User: The target is a putative FMN-dependent NADH-azoreductase from the Rhizobium/Agrobacterium group, possibly one domain of it. Target sequence: MRRDVGLSPLPATAWALAVQAGPKAPSERTTEEVEAAALATELADEMLAADAFVFSVPLYNYAVSQHAKAWIDLLVTEPRFTVKVPSPISKRPAYLISARGGAYGPGMPKEGWDHATPWLRRIFEDNWGLDLQLIDVELTLADVNPAMASLRDLAASNLKEAHAAAKQAGERLAARLTKALASELGQA
The binder is a nanobody of 120 residues. Starting sequence: QVQLVESGGGLVQAGGSLRLSCAASGSISSILAMGWYRQAPGKQREVVATSFLNGPPKYADSVKGRFTISRDNDKNTVDLQMNNLKPEDTADYYCRAFILTPSGFIRSYWGQGTQVTVSS
How does this starting design sit on the target?

Expert: Mostly through CDR3. Every structure and binding effect discussed here is a computer prediction; nothing is measured. Numbering runs sequentially along each chain. In the model, binder F105 sits among target E46, M47, A50, F53 and F55. Its neighbor I106 pairs backbone to backbone with target D51 and A52, and S108 hydrogen-bonds to D51. Binder L32 in CDR1 and N54 in CDR2 meet target E171, while framework residues Y37, R45 and W110 lean on target L181. This design is the current lead until a mutant is predicted to beat it.

User: Start with I106->A in CDR3. Besides its backbone pairing, I106 rests against target A52, G170 and L173. Would I106->A make the binder better?

Expert: Probably not; it looks far worse. The model no longer places A106 confidently. A likely reason is size: alanine is too small to replace isoleucine's greasy contact. The lead stays.

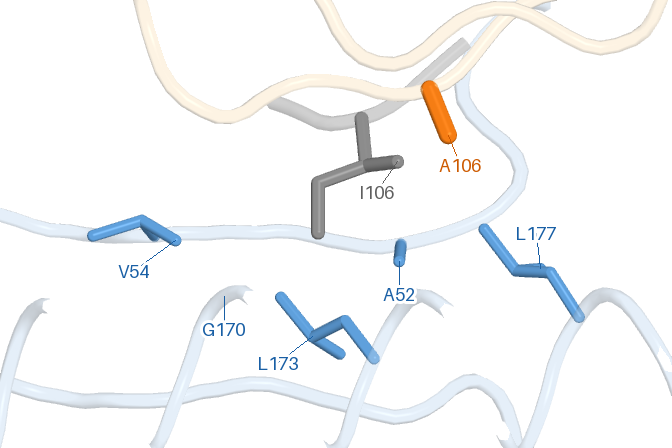
I106->A in close-up, with the old side chain gray, the new one orange, and target residues including A52, G170 and L173 blue. The close-ups each come from a single predicted structure, whose polar contacts are dashed; only those that persist from model to model count as bonds in the text.

User: Next, a double mutant: G55->S in CDR2 with T101->R in CDR3. G55 only grazes target E171, and T101 only grazes target E46. Is binding predicted to be better after G55->S and T101->R, or not?

Expert: Not better; about unchanged. S55 does gain hydrogen bonds to target E171, through both its backbone and its side chain, but R101 finds no steady partner. Binder L32 also loses its contact with E171, which may offset the gain. The lead stays.

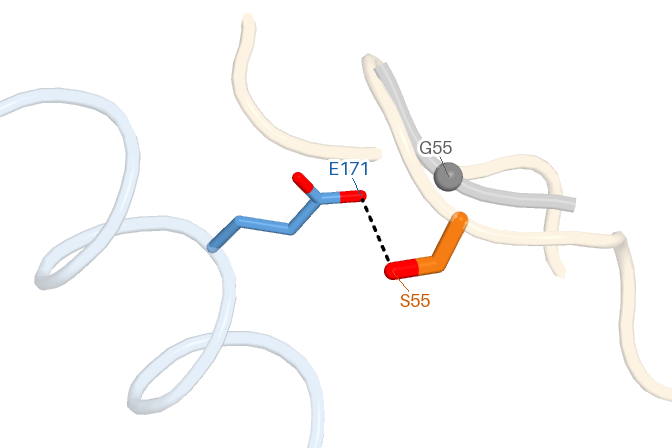
G55->S in close-up beside target E171.

User: Now S103->E with F105->Y, both in CDR3. S103 pairs backbone to backbone with target R3 and hydrogen-bonds to target E46; F105 fills the greasy pocket you described. Predict the direction in which the pair shifts affinity for the target.

Expert: Downward; affinity likely drops a long way. Neither new residue is placed with confidence. One suspect is E103, which would bring a negative charge toward the negative E46, but this mutant can't separate the two edits. The lead stays.

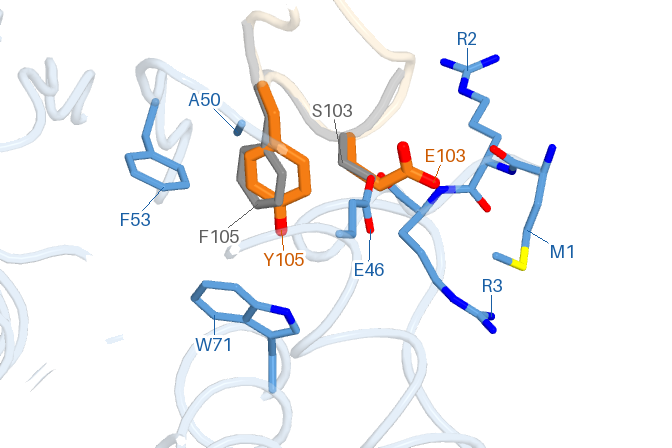
S103->E and F105->Y laid onto the earlier design's pose, near target R3, E46, A50, F53 and W71.

User: Take P102->Y in CDR3. P102 rests on target R2. If we swap in the P102->Y variant, is the binder predicted to hold onto the target any differently?

Expert: Not really; about the same as before. Y102 shifts to target R3, resting on it and hydrogen-bonding to it through the binder's backbone. Elsewhere, binder L32 lets go of E171 and R45 lets go of L185, so new contacts may simply be balancing lost ones. The lead stays.

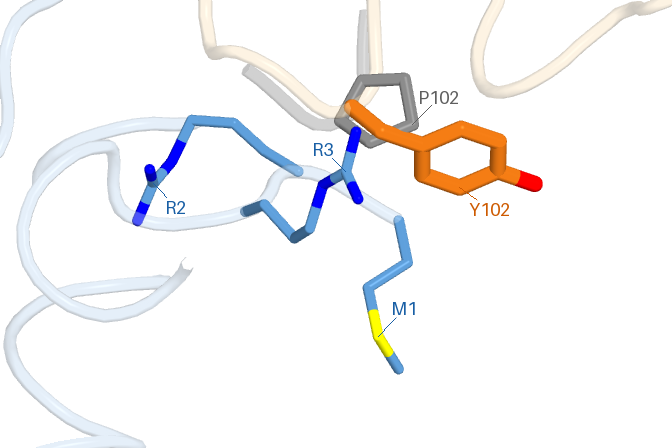
P102->Y in close-up, with target M1, R2 and R3.

User: What about S30->Q in CDR1? S30 lies at the edge, lightly touching target K167. Would S30->Q make the binder better?

Expert: Probably not; it looks about unchanged. Q30 touches K167 just as lightly, so the longer polar side chain seems to add little. Binder Y37 loses its contact with target L181, without a visible cost in the prediction. The lead stays.

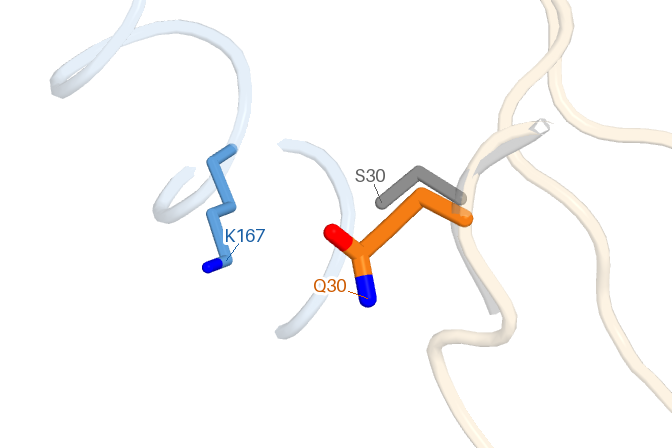
S30->Q in close-up beside target K167.

User: Then S108->D in CDR3. S108 hydrogen-bonds to target D51 through both backbone and side chain. Is binding predicted to be better after S108->D, or not?

Expert: Not. It's far worse, and the model loses confidence in where D108 goes. The probable reason is charge: the edit sets one aspartate against another. The lead stays.

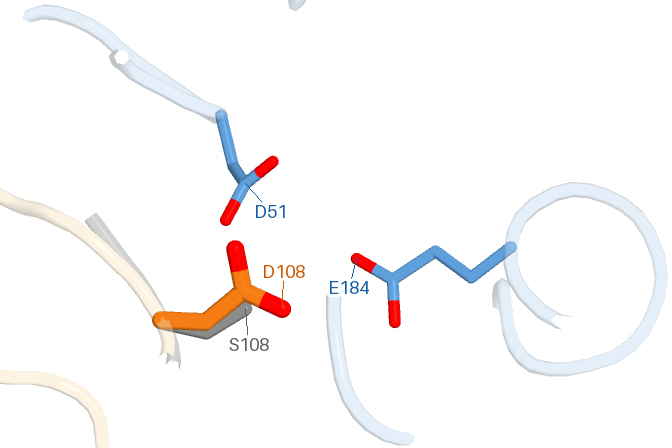
S108->D laid onto the earlier design's pose, near target D51 and E184.

User: Another double: L53->Y in CDR2 with F105->V in CDR3. L53 just grazes target E171; F105 still sits among E46, M47, A50, F53 and F55. Predict the direction in which this pair shifts affinity.

Expert: Downward; affinity likely drops sharply, with neither residue confidently placed. Valine is much smaller than phenylalanine and may underfill the pocket, though Y53 could share the blame. The lead stays.

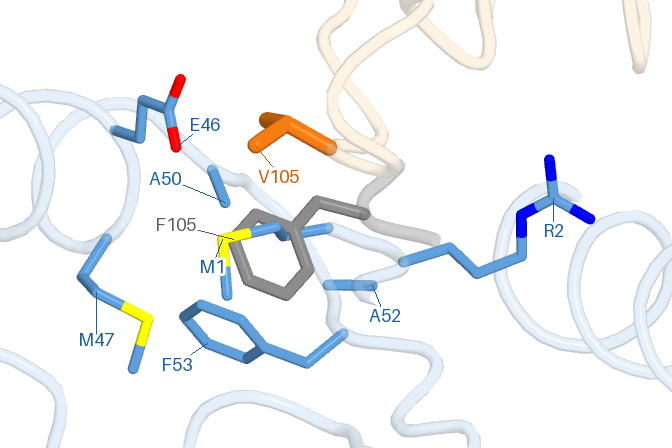
F105->V in close-up, with target E46, M47, A50, A52 and F53.

User: So test the pocket alone, with F105->M. Methionine is greasy and fairly long, but has no ring. If we swap in the F105->M variant, is the binder predicted to hold onto the target any differently?

Expert: Yes, it loses hold, and badly. M105 has no confident placement either. Here F105 is the only residue changed, so the loss belongs to this position. It suggests that greasiness is not enough and that the flat aromatic ring matters. The lead stays.

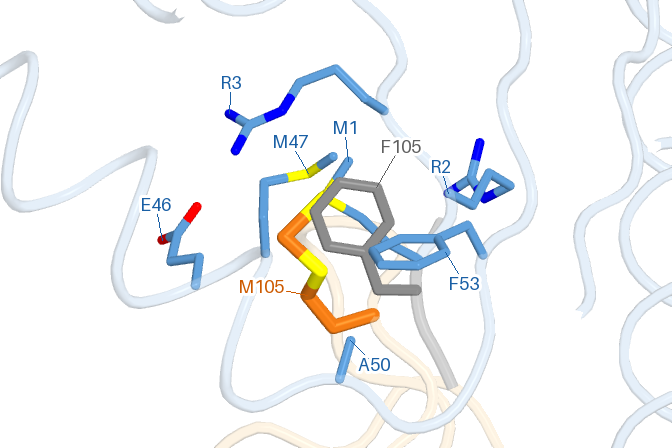
F105->M in close-up, with target E46, M47, A50 and F53.

User: Back to position 103, this time S103->R. The serine still has its backbone pairing with target R3 and its hydrogen bond to target E46. Would S103->R make the binder better?

Expert: Probably, yes. R103 forms a salt bridge with E46 and rests on target L43. It gives up the pairing with R3, and contacts at binder L32, Y37 and F105 thin out, yet the prediction still improves. Opposite charges meeting at E46 is the likely reason. This mutant becomes the current lead.

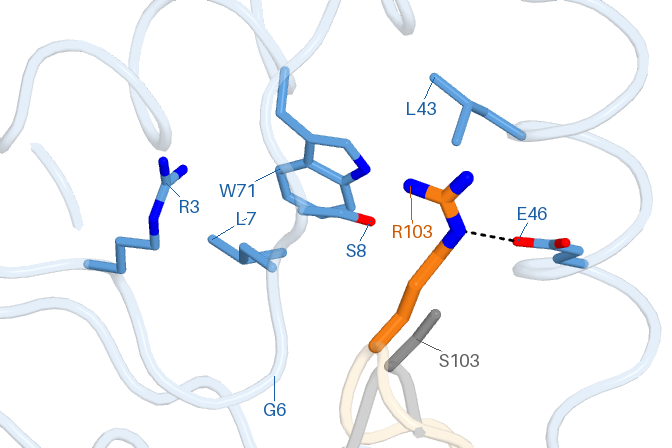
S103->R in close-up, with target L43, E46 and W71 among the residues drawn.

User: On that lead, try F98->S with T101->S, both in CDR3. F98 lies against target A174, L177 and T178; T101 has no steady contact. Is binding predicted to be better after these edits, or not?

Expert: Better, yes. That is surprising from the local contacts, since S98 only grazes A174 and T178, and S101 touches nothing steadily. Elsewhere, binder L32 now reaches A174 and Y37 reaches L181 and L185, while N54 loses part of its grip on E171. Those shifts may help, but the two edits can't be credited separately. The double mutant is the new current lead.

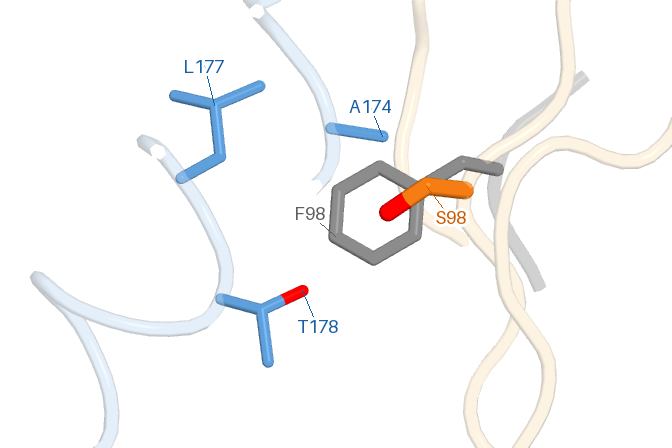
F98->S in close-up, with target A174, L177 and T178.

User: Now L32->F in CDR1. In this lead, L32 rests on target G170, E171 and A174. Predict the direction in which L32->F shifts affinity for the target.

Expert: Downward; affinity likely drops. F32 keeps all three contacts and adds K167, so the local picture doesn't show a loss. Farther away, binder P102 loses its backbone pairing with target G6. The larger ring may disturb the fit. The lead stays.

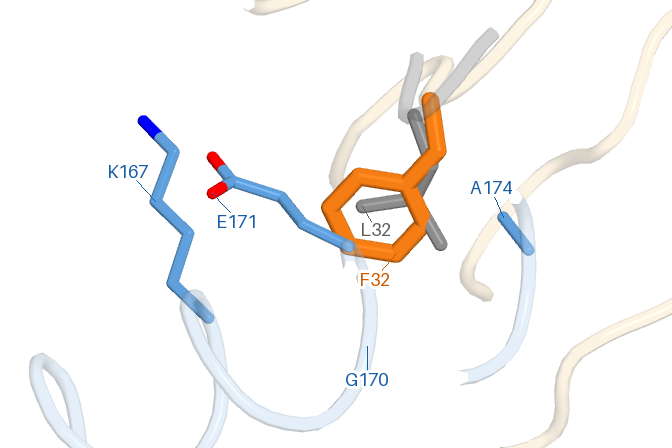
L32->F in close-up, with target K167, G170, E171 and A174.

User: Position 30 again, but S30->I. In this lead, S30 has no steady contact with the target. If we swap in the S30->I variant, is the binder predicted to hold on any differently?

Expert: Yes, it holds on better. The only new contact is a light one with target K167, which hardly explains the gain, so the reason stays open. This mutant becomes the current lead.

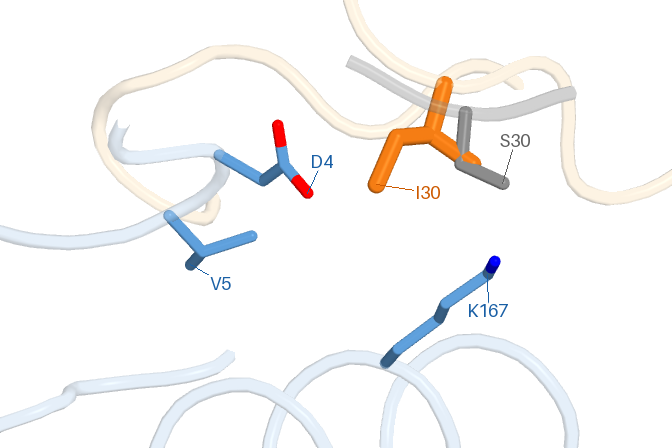
S30->I in close-up, with target D4, V5 and K167.

User: Two glycines in CDR3: S98->G with L100->G. S98 grazes target A174, while L100 sits against target V5 and V54. Would this pair make the binder better?

Expert: Probably not; it looks far worse, and neither glycine is confidently placed. Losing the leucine's greasy side chain opposite two valines is a plausible cause, but the edits came together. The lead stays.

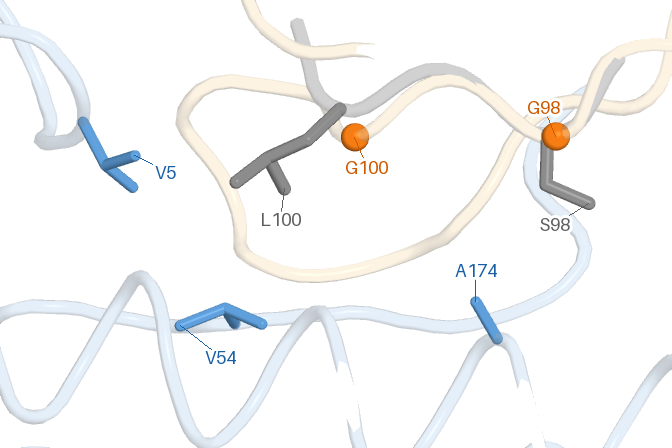
S98->G and L100->G laid onto the earlier design's pose, near target V5, V54 and A174.

User: R107->E in CDR3 reverses a charge. R107 lies against target A49. Is binding predicted to be better after R107->E, or not?

Expert: Not. It's far worse, with no confident placement for E107. Acidic target residues E46 and D51 lie in this region, so a negative charge is probably unwelcome. The lead stays.

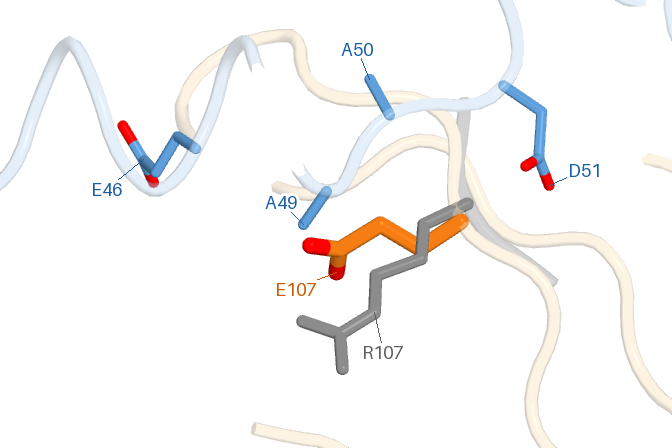
R107->E laid onto the earlier design's pose, near target E46, A49, A50 and D51.

User: Next, L32->Q with L100->F. L32 still rests on target G170, E171 and A174, and L100 on V5 and V54. Predict the direction in which the pair shifts affinity.

Expert: Downward; affinity likely falls steeply, and neither residue is confidently placed. Q32 puts a polar group where a greasy one sat, and F100 is bulkier than leucine. Either could be at fault. The lead stays.

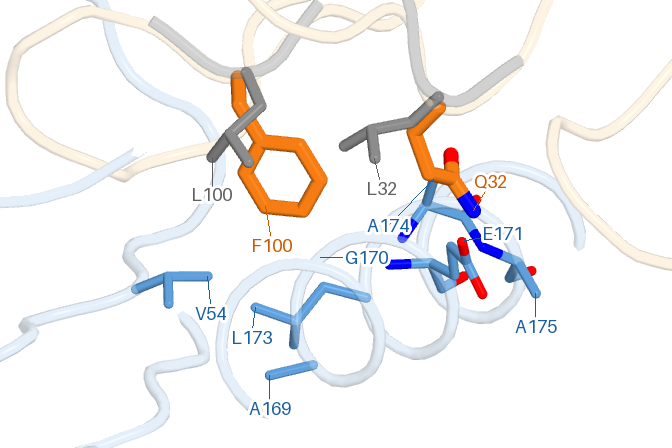
L32->Q and L100->F laid onto the earlier design's pose, near target V54, G170, E171 and A174.

User: F105->Y by itself, now that R103 is in place. F105 touches target E46, M47, A50, F53 and W71. If we swap in this variant, is the binder predicted to hold onto the target any differently?

Expert: Not really; about the same as before. Y105 keeps E46, A50 and F53 but loses M47 and W71, and binder P102 loses its pairing with G6. Keeping an aromatic ring probably preserves most of the fit. The lead stays.

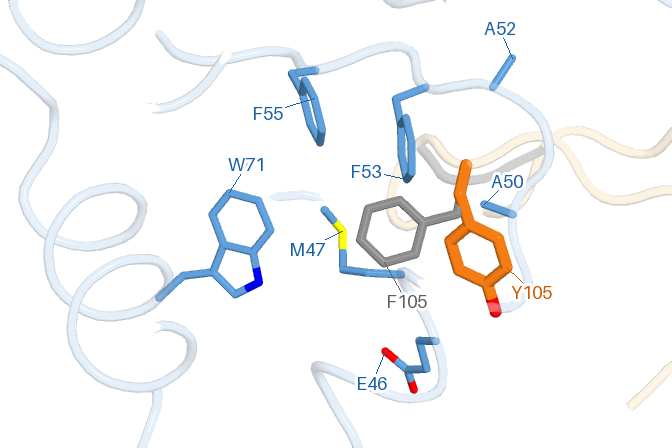
F105->Y in close-up, with target E46, M47, A50, F53 and W71.

User: And L32->W, the largest side chain at that position, in place of the leucine on G170, E171 and A174? Would it make the binder better?

Expert: Probably not; it looks far worse. W32 keeps those contacts and adds target K167, but binder F52 loses its contact with A175. As with phenylalanine, more contact at position 32 doesn't help, and excess bulk is the likely problem. The lead stays.

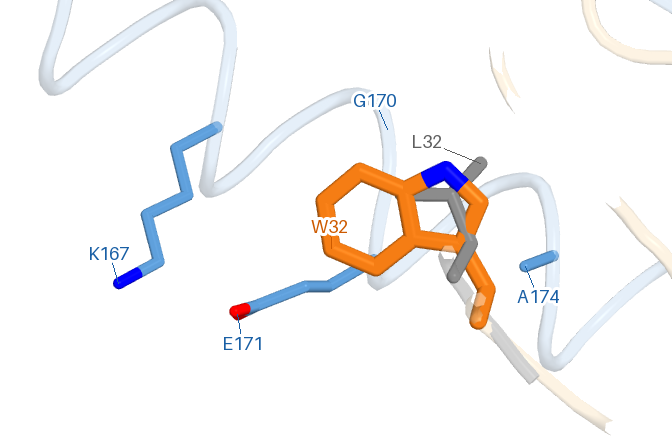
L32->W in close-up, with target K167, G170, E171 and A174.

User: One more double: F105->N with R107->E. F105 is in its pocket, and R107 is against A49. Is binding predicted to be better after these edits, or not?

Expert: Not. It's far worse, with neither residue confidently placed. R107->E alone already gives a loss that large, so this mutant can't show how much N105 adds, though a small polar side chain suits a greasy pocket poorly. The lead stays.

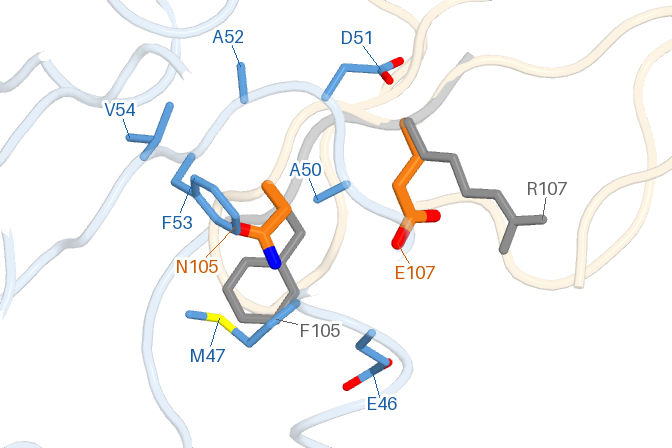
F105->N and R107->E laid onto the earlier design's pose, near target E46, M47, A50, D51 and F53.

User: Which design is best overall, then?

Expert: The one carrying S103->R, F98->S, T101->S and S30->I, predicted to bind far better than the starting design. Final sequence: QVQLVESGGGLVQAGGSLRLSCAASGSISIILAMGWYRQAPGKQREVVATSFLNGPPKYADSVKGRFTISRDNDKNTVDLQMNNLKPEDTADYYCRASILSPRGFIRSYWGQGTQVTVSS

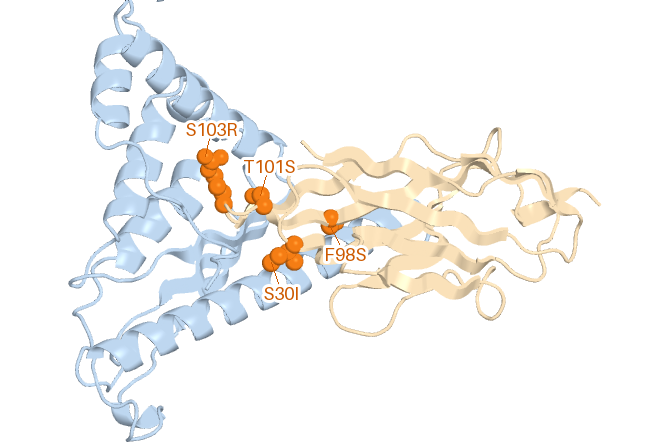
The whole final complex, target pale blue and binder pale orange, with the side chains that differ from the start as orange spheres.

User: What does this target want from a binder?

Expert: The predictions favor a CDR3 that carries most of the interface. Position 105 wants an aromatic ring: phenylalanine serves, tyrosine does about as well in the later lead, and methionine fails. Position 106 wants greasy bulk, since alanine fails. Position 103 favors a positive charge facing target E46. Position 108 favors the small, neutral serine beside D51, and position 107 should not become glutamate. Across this acidic stretch, added negative charge is the thing to avoid.

At position 32, leucine's moderate size is favored: phenylalanine is worse and tryptophan far worse, while glutamine was tried only alongside another edit. Leucine at 100 also looks worth keeping, though both of its replacements came with partners. Isoleucine at 30 helps for reasons the contacts don't show; glutamine there made no clear difference in the starting design. The serines at 98 and 101 help as a pair, with their shares unknown. Whether any of these designs really binds remains to be tested.